# Designing a minibinder for a Stenotrophomonas DUF4304 protein

The chemical problem at this site was that greasy and charged groups lay side by side. The target, a DUF4304 domain-containing protein from Stenotrophomonas (possibly just one domain of it), presented aromatic and aliphatic side chains among arginines and acids. A binder had to cover the former without burying the latter unpaired.

Target sequence: MKGYDCVKTPGQLMAISIKKVLLPALRQLGFGGSGVAHFVRASDAHRDFLSIQYWTYGGSFILEFSRVPAAWVDPESGEAPKRVFETDPLLRKRLIDTEQHKDFRGFSFKDFGSEQSRYDQLAASVVALLPQIEAWLEDGIQGPNIH

Starting minibinder, 88 residues: MLKNLKAERLSPDDFLVSFEDDDYIYKQYIFLMEFDKNGLPKKFFYNGSVEINKKTGKRIPRPKSRWSRKTLEELVKAAFEEYLKTQQ

A model of the two together, with the target as the first chain:
Amino acid sequence: MKGYDCVKTPGQLMAISIKKVLLPALRQLGFGGSGVAHFVRASDAHRDFLSIQYWTYGGSFILEFSRVPAAWVDPESGEAPKRVFETDPLLRKRLIDTEQHKDFRGFSFKDFGSEQSRYDQLAASVVALLPQIEAWLEDGIQGPNIH
Amino acid sequence: MLKNLKAERLSPDDFLVSFEDDDYIYKQYIFLMEFDKNGLPKKFFYNGSVEINKKTGKRIPRPKSRWSRKTLEELVKAAFEEYLKTQQ
């Protein structure tokens, strides 16, 4: 009767693992937000923005991030940015996968099938790379996964 | 009708793709993930754009693309075809 309704797509399985594994790690670093894709972390000195960006055709994602001074506003609108894509595109960096898969450098879940644990393992591998984001934002140190 | 299609490298993986019509200059920021064997974009992320009104100079940011994904891909490819000519 409901067999089709019980089948999750790869994108749905990835989103479950991101919510379960990656989002708590981002929150522990101080990134907050009401949704599951766009995050802000603020201090007296700066504001950090991060987004989880899925490939348009599915099967992979990257993280995009930037830091601006706390008082920075868009010179055209006079508004403080709320998300990474409202900051200067030239100041943004991405966390990507540097594995040997030459066709695409995003975190790929293509052909992972229906086993949730594969998606959990990918999300955990992204968590292990988060210190490279911190090193970039704090010290300008560009690790191998920062592009 | 769009004209003056061009691409400019801003960083190892970031490109500015620009073109214009009679009323606006359109600037697309893309993060390029992969080239094909001919040096044309195969996979890229849209990183926002700015539209500049030619009469007033006003800059209008577009977090979401004005064009469909397929159209954006065609424009980016055309701009890169011009870019490759300048690299010879």
């Amino acid at each position: 009767m409901k067999g089709y309704d019980c089948v999750k797509t790869p994108g749905q399985l990835m989103a479950i693992s991101i919510k379960k594994v990656l989002l708590p790690a981002l929150r522990q670093l101080g990134f907050g937000g009401s949704g599951v894709a766009h995050f802000v972390r603020a201090s007296d000195a700066h504001r950090d923005f991060l987004s989880i960006q899925y490939w348009t055709y599915g099967g992979s994602f990257i993280l995009e991030f930037s830091r601006v001074p706390a008082a920075w506003v868009d010179p055209e609108s006079g508004e403080a940015p709320k998300r990474v894509f409202e900051t200067d595109p030239l100041l943004r960096k991405r966390l990507i996968d540097t594995e040997q898969h030459k066709d695409f450098r995003g975190f790929s879940f293509k052909d992972f099938g229906s086993e949730q644990s594969r998606y959990d393992q990918l999300a955990a591998s992204v968590v292990a790379l988060l210190p490279q984001i911190e090193a970039w934002l704090e010290d300008g140190i560009q690790g191998p996964n920062i592009h | 009708m769009l004209k003056n299609l061009k691409a400019e490298r801003l960083s190892p993986d970031d490109f500015l793709v620009s073109f214009e019509d009679d009323d606006y200059i359109y600037k697309q920021y893309i993060f390029l993930m992969e080239f094909d064997k001919n040096g044309l974009p195969k996979k890229f992320f849209y990183n926002g754009s700015v539209e500049i009104n030619k009469k007033t100079g006003k800059r209008i940011p577009r977090p979401k693309s004005r064009w469909s994904r397929k159209t954006l891909e065609e424009l980016v490819k055309a701009a890169f075809e011009e870019y490759l000519k300048t690299q010879q």

Every structure and outcome here came from computational prediction, not from a lab experiment. Each mutant was built on the current lead and compared with it.

## The binder's sheet and its flanking contacts

The interface after Asp14Tyr and Phe45Trp was predicted to be less stable. The mutant could not be placed reliably on the target. In the starting design, Asp14 on binder strand 2 formed a salt bridge with target Arg94, and Phe45 on strand 4 lay against target Gln53, Trp55 and Ile62. Losing the charge or enlarging the ring could each have been responsible.

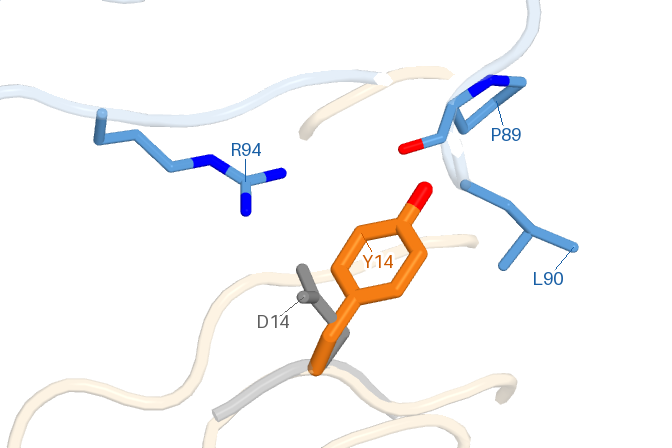
Asp14Tyr, laid onto the earlier design's pose, near target Pro89, Leu90 and Arg94, with the old side chain gray, the new one orange and target residues blue. Only one of the repeated predictions is pictured each time, with dashes for its possible hydrogen bonds; some don't hold up in repeat predictions, and the text doesn't count them.

Judged against the current lead, Leu10Phe, Glu34Asp, Lys42Glu and Glu73Lys gave greatly diminished predicted binding. No dependable binding arrangement emerged. The binder's loop residue Leu10 had touched target Leu90, Glu34 had sat beside target Asp103, and Lys42 had no regular partner. On the binder's helix, Glu73 had hydrogen-bonded to target Tyr57, and lysine could not accept such a bond.

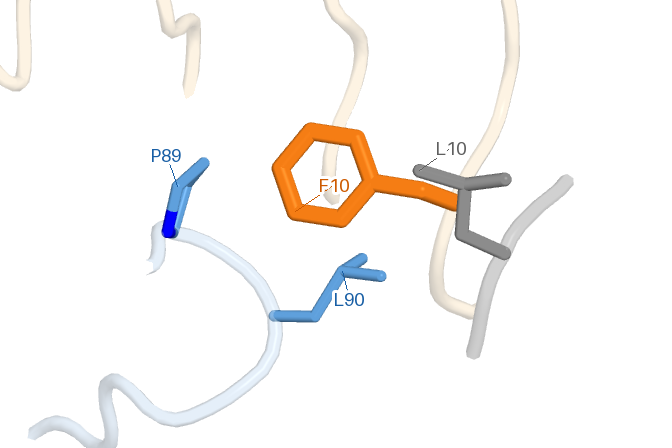
Leu10Phe near target Pro89 and Leu90.

In this binder, Phe31Trp, Arg59Asn and Pro63Ile sharply reduced modelled binding, leaving the pose uncertain. Phe31, on binder strand 3, had nestled among target Ile62, Arg94, Ile96 and His147, where tryptophan may have been too bulky. The other edits removed a salt bridge from binder Arg59 to target Glu76 and replaced a loop proline that had rested on target Phe85.

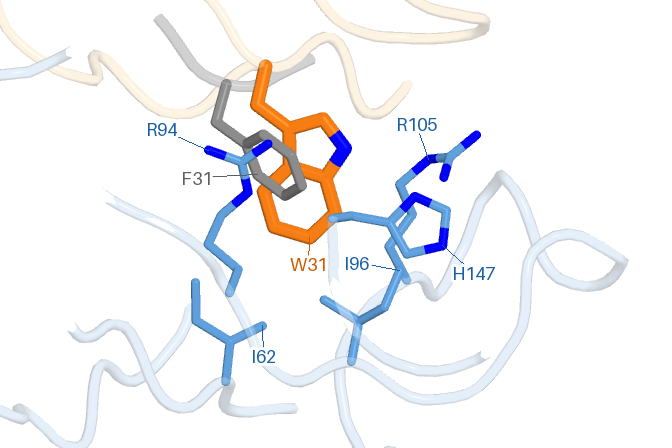
Phe31Trp among target Ile62, Arg94, Ile96, Arg105 and His147.

## Strand 4 and its neighbors

The pair Asn47Gln and Pro61Arg was predicted to outperform the current lead and took its place. Binder residue 47 kept its backbone hydrogen bond to target Arg92, while the longer amide switched partners from target Glu64 to Gln53. On strand 5, where proline had made no lasting contact, Arg61 formed a salt bridge with target Asp74 and touched Glu86. That new charge pair plausibly outweighed its closeness to target Arg92, though neither edit was tested alone.

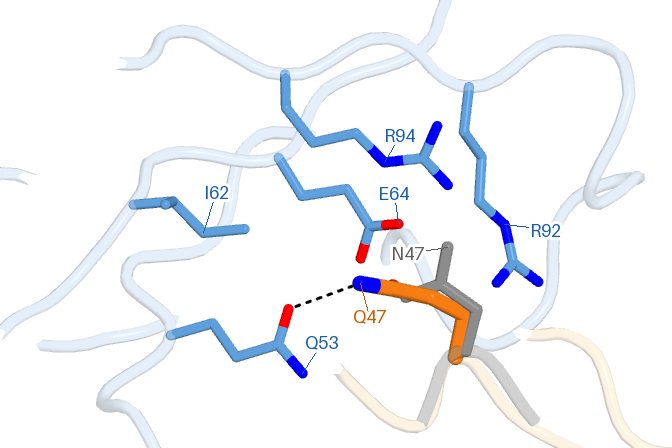
Asn47Gln with target Gln53, Glu64 and Arg92.

Swapped into the current lead, Asp14Asn and Gln47Ser severely impaired predicted binding. The model found no trustworthy placement. Asparagine lacked the charge that had paired binder residue 14 with target Arg94, and serine was probably too short to reach target Gln53 as Gln47 had.

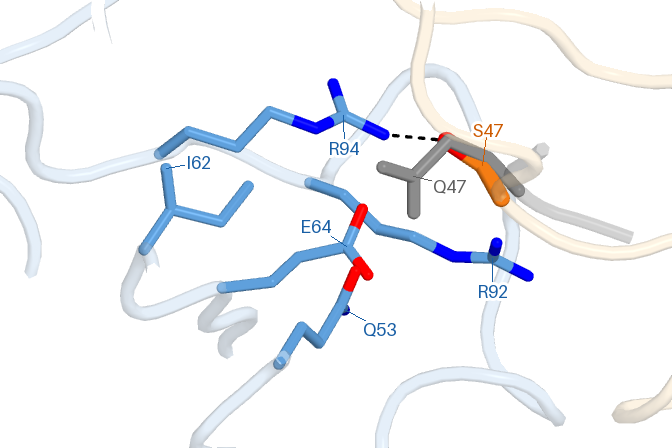
Gln47Ser near target Gln53, Glu64 and Arg92.

The modelled interface after Glu34Asp and Lys43Ile was less stable. Binder Asp34 stayed close to target Asp103, preserving an acid-to-acid repulsion. Ile43 kept the lysine's contact with target Trp55 and also reached Phe104, so the contacts did not explain the decline.

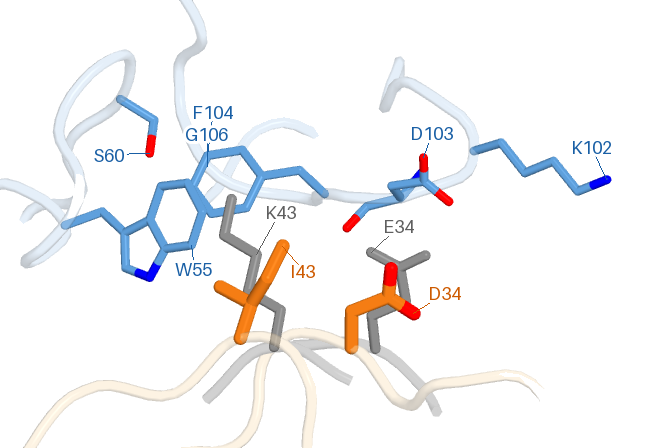
Lys43Ile and Glu34Asp near target Trp55, Asp103 and Phe104.

Relative to the current lead, Lys43Arg, Phe44Tyr and Gln47Met diminished expected binding. Binder Arg43 extended beyond target Trp55 to Phe104 and hydrogen-bonded to the backbone of Asp103. Residue 44, which had only grazed target Trp55, gained a backbone hydrogen bond to it. Met47, however, lay against target Glu64 and lost the bond to Gln53. Placing a nonpolar side chain beside a carboxylate may have cost more than the additions were worth.

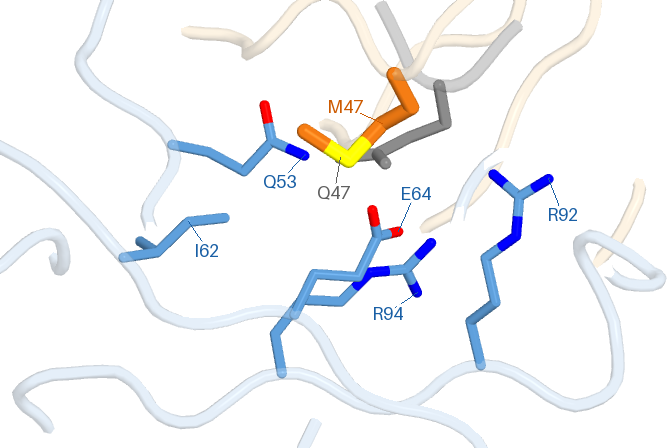
Gln47Met beside target Gln53, Glu64 and Arg92.

Together, Leu10Ile, Phe31Trp and Lys43Glu greatly reduced computed binding, and no reliable pose remained. Binder Leu10 had been only a marginal contact with target Leu90. Likelier culprits were tryptophan again crowding the pocket at target Ile62 and Ile96, or the new acid at binder position 43, beside target Trp55 and not far from Asp103.

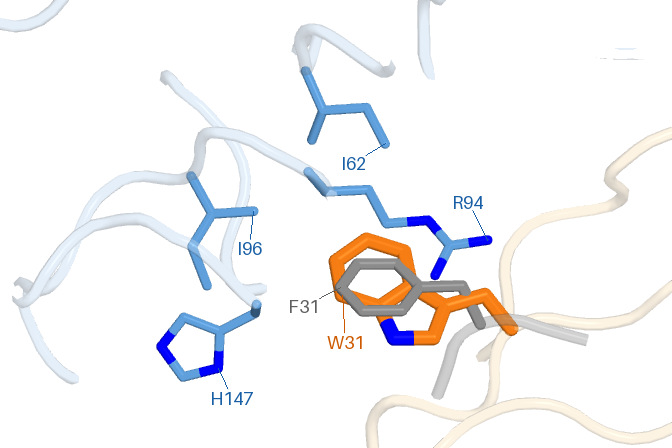
Phe31Trp with target Ile62, Arg94, Ile96 and His147.

The set Asp13Asn, Asp14Asn, Tyr46Gly and Gln47Leu underperformed the current lead in the prediction. Binder Asp13 had formed a salt bridge with target Arg105 and a hydrogen bond with His147, but asparagine merely brushed them. Asn14 held target Arg94 by a hydrogen bond in place of a salt bridge. Gly46 and Leu47 both gave up hydrogen bonds to target Gln53, and binder Phe31 slipped off target Ile62. The damage was probably shared among these losses.

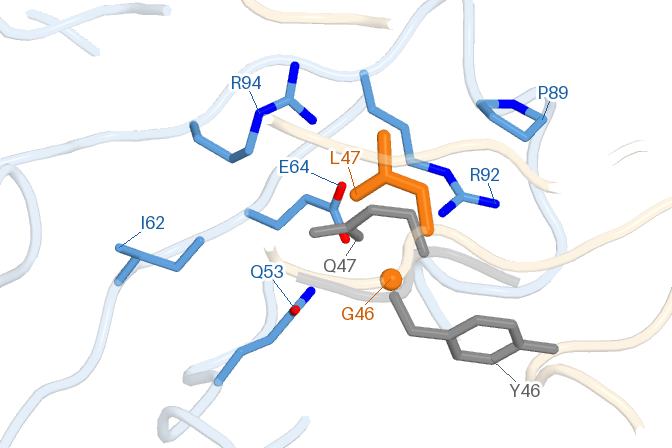
Gln47Leu and Tyr46Gly near target Gln53, Glu64 and Arg92.

## The rim around target Tyr57, Pro89 and Asp103

Introduced into the current lead, Tyr29Phe and Glu73Ala badly impaired predicted binding. The complex could not be modelled with confidence. Phenylalanine kept the ring that binder Tyr29 had laid against target Pro89, whereas alanine removed the carboxylate that had bonded to target Tyr57. That made Glu73Ala the stronger suspect, although the missing hydroxyl could also have mattered.

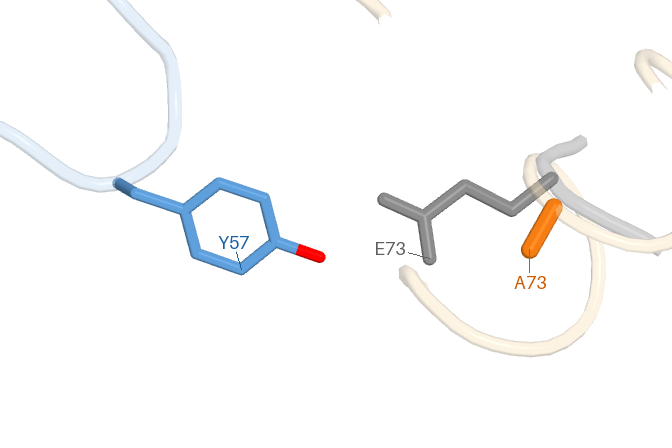
Glu73Ala beside target Tyr57.

After Glu34Gln and Gln47Asn, the predicted interface was about as stable as before, and the lead was unchanged. Neutral binder Gln34 escaped the repulsion from target Asp103 and hydrogen-bonded to its backbone. Asn47 swapped target Gln53 for Glu64 again, while binder Arg69 lost touch with target Tyr57. Either amide seemed workable at position 47, hinting that Arg61 had mattered in the earlier gain.

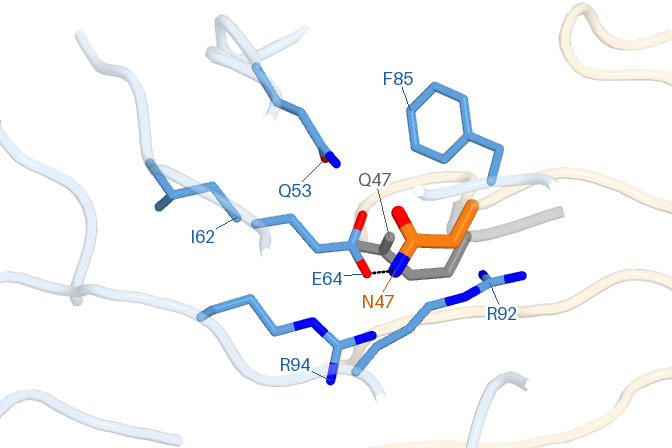
Gln47Asn with target Gln53, Glu64 and Arg92.

Compared with the current lead, Glu34Asn, Tyr46Phe and Pro63Ala conferred weaker predicted binding. Binder Asn34 also traded repulsion for a bond to the backbone of target Asp103, and Ala63 still touched target Phe85. Binder residues 45 and 46 both lost contact with target Gln53, while Lys43, Phe44 and Arg61 gained contacts elsewhere. Strand 4 may have sat less well, but the mixed changes gave no clear cause.

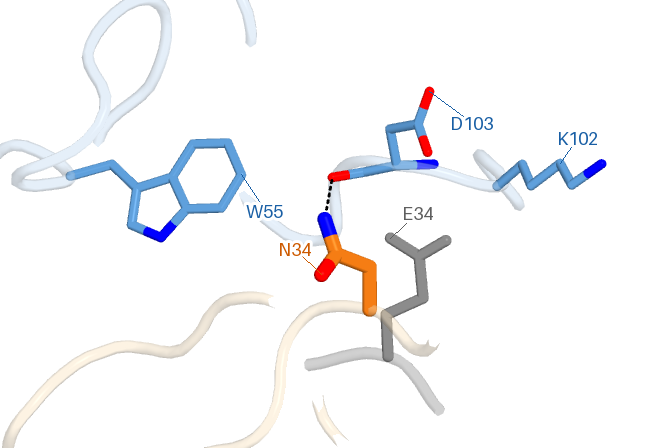
Glu34Asn near target Trp55, Lys102 and Asp103.

In this binder, Tyr29His, Glu34Gln, Lys43Tyr and Thr71Glu boosted predicted binding, and the mutant became the current lead. Binder His29 kept the contact with target Pro89, Gln34 removed the like charge beside target Asp103, and position 71 still had no steady partner. Tyr43 covered target Phe104 as well as Trp55. Isoleucine and arginine had reached both in less successful mutants, so any benefit may have come from the aromatic ring itself. Binder Gln47 also gained a hydrogen bond to target Glu64 and contact with Phe85.

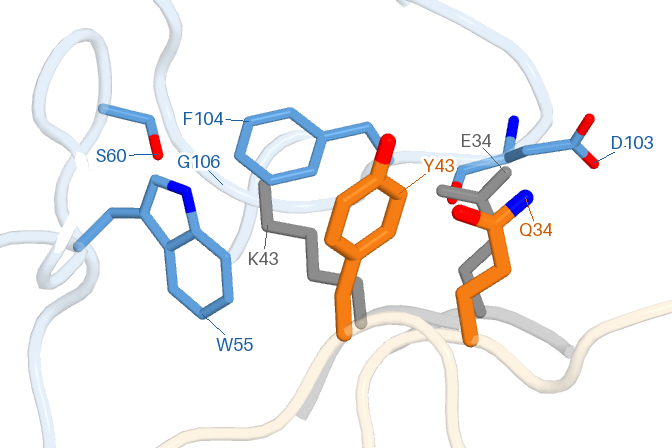
Lys43Tyr and Glu34Gln near target Trp55, Asp103 and Phe104.

## The aromatic center and surrounding strands

The combination Phe31Val, Arg59His and Arg69Ile was predicted to underperform the current lead by a wide margin. Binder Val31 reached only target Arg94, abandoning Ile62, Ile96 and His147. His59 touched target Ser77 instead of pairing with Glu76, and Ile69 kept target Thr56 but lost Trp55 and Tyr57. The binder shifted, also separating its Tyr43 from target Phe104. An underfilled pocket and a broken salt bridge were both plausible causes.

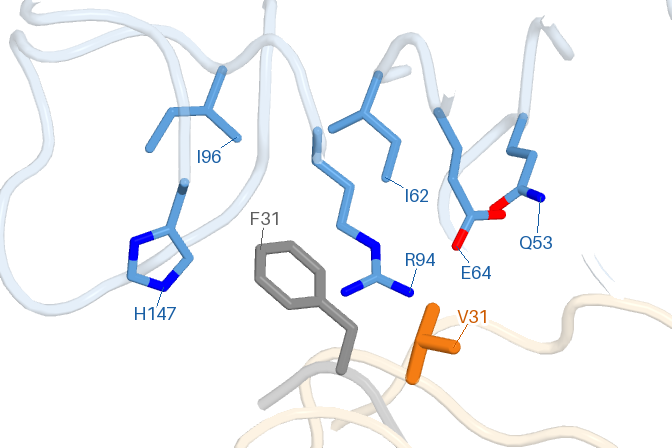
Phe31Val with target Ile62, Arg94, Ile96 and His147.

Placed in the current lead, Asp14Glu, Phe45Val, Pro63Ile and Glu73Pro strongly impaired modelled binding. No convincing complex was found. Valine removed the ring that had covered target Trp55 and Ile62, and proline both eliminated the partner for target Tyr57 and risked distorting the binder's helix. Glutamate lengthened the acid facing target Arg94, while binder Pro63 had only skimmed target Arg83 and Phe85.

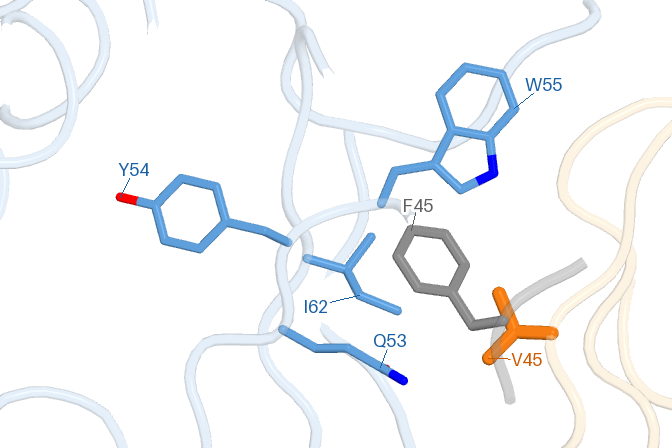
Phe45Val near target Gln53, Tyr54, Trp55 and Ile62.

The interface after Phe31Tyr, Met33Asp, Phe45Tyr and Arg69Pro was computed to be roughly as stable as before, so the lead stayed. Binder Tyr31 exchanged target Ile96 and His147 for a hydrogen bond to Arg105. Asp33 turned methionine's nonpolar contact with that arginine into a salt bridge and bonded to target Trp55. Tyr45 added hydrogen bonds to target Ser60 and the Gly106 backbone, and Pro69 kept target Thr56 and Tyr57. However, the pose shifted, bringing binder Asp14 near target Glu64 and breaking contacts with target Pro89 and Phe104. Gains and losses apparently cancelled.

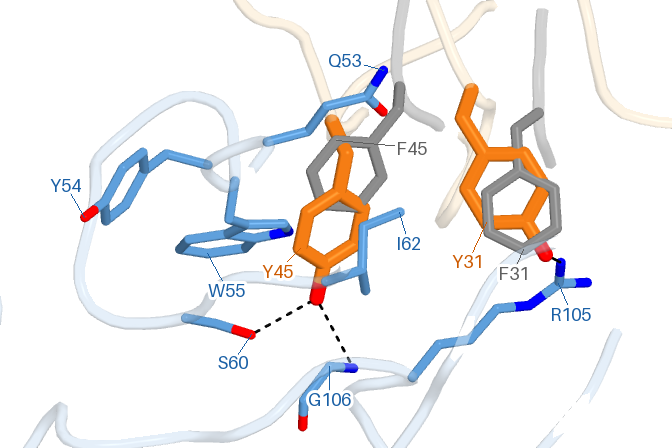
Phe45Tyr and Phe31Tyr with target Trp55, Ser60, Ile62, Arg105 and Gly106.

Against the current lead, Leu10Ser, Phe44Trp and Val50Gln gave far weaker predicted binding, with no credible pose. Binder Leu10 had lightly touched target Pro89 and Leu90, Phe44 had grazed target Trp55, and Val50 had leaned on target Glu76. These modest contacts hardly explained the loss, and the edits may instead have disturbed the binder's own fold.

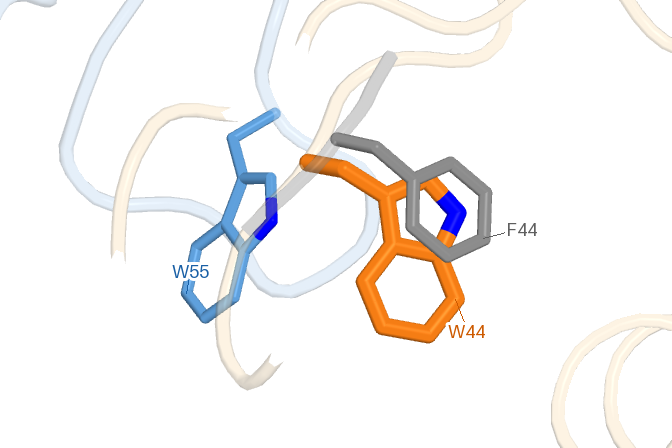
Phe44Trp beside target Trp55.

In this binder, Lys27Tyr, Leu32Ile and Tyr46Leu greatly boosted predicted binding, making this mutant the current lead. Binder position 27 had no steady target contact before or after, and residue 46 lost its backbone bond to target Gln53. Residue 32, previously without a partner, gained a backbone hydrogen bond to target Arg105. Binder Arg61 and Pro63 settled onto target Phe85, while Gln47 lost target Phe85 and Arg94, and Val50 left target Glu76. The benefit was probably indirect, perhaps because strand-favoring isoleucine and repacking within the binder presented the sheet better.

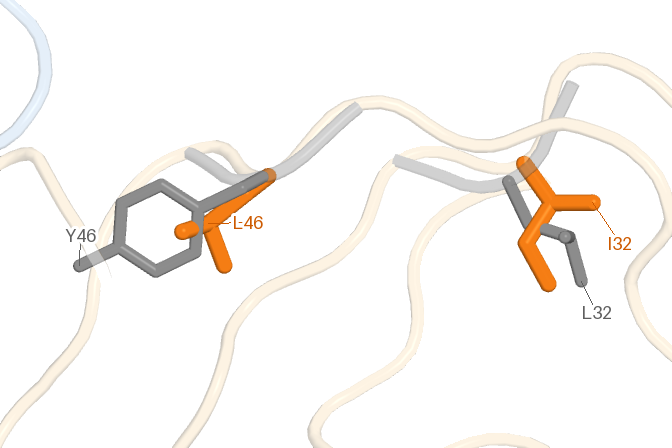
Tyr46Leu and Leu32Ile, with no target residue close enough to be drawn.

## What this target wants from a binder

That mutant was the best overall, with a confidently modelled interface and far better predicted binding than the start. It carried Lys27Tyr, Tyr29His, Leu32Ile, Glu34Gln, Lys43Tyr, Tyr46Leu, Asn47Gln, Pro61Arg and Thr71Glu.

Final sequence: MLKNLKAERLSPDDFLVSFEDDDYIYYQHIFIMQFDKNGLPKYFFLQGSVEINKKTGKRIRRPKSRWSRKELEELVKAAFEEYLKTQQ

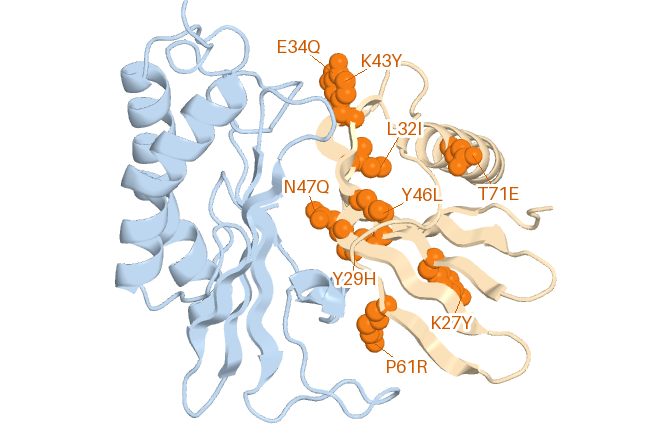
The whole final complex, with the target pale blue, the binder pale orange and side chains that differ from the start shown as orange spheres.

Because edits always came in groups, these preferences were inferences. The predictions favored single aromatic rings at the center: binder Phe31 against target Ile62, Arg94, Ile96 and His147, Phe45 against target Trp55 and Ile62, and Tyr43 against target Trp55 and Phe104. Tyrosines at 31 and 45 were tolerated in a shifted pose, whereas every mutant with tryptophan or valine at either position fared worse.

Around that center, they favored matched charges, with binder Asp13 and Asp14 facing target Arg105 and Arg94, and binder Arg61 and Arg59 facing target Asp74 and Glu76. They also favored binder Glu73 bonding to target Tyr57, an amide at 47 near target Gln53 and Glu64, and neutral Gln34 beside target Asp103. Isoleucine at 32 and leucine at 46 appeared useful in supporting the binder's strands.

The changes to avoid, according to the predictions, were replacing binder Asp14, Arg59 or Glu73, putting a small or nonpolar side chain at 47, and overfilling or emptying the aromatic sites.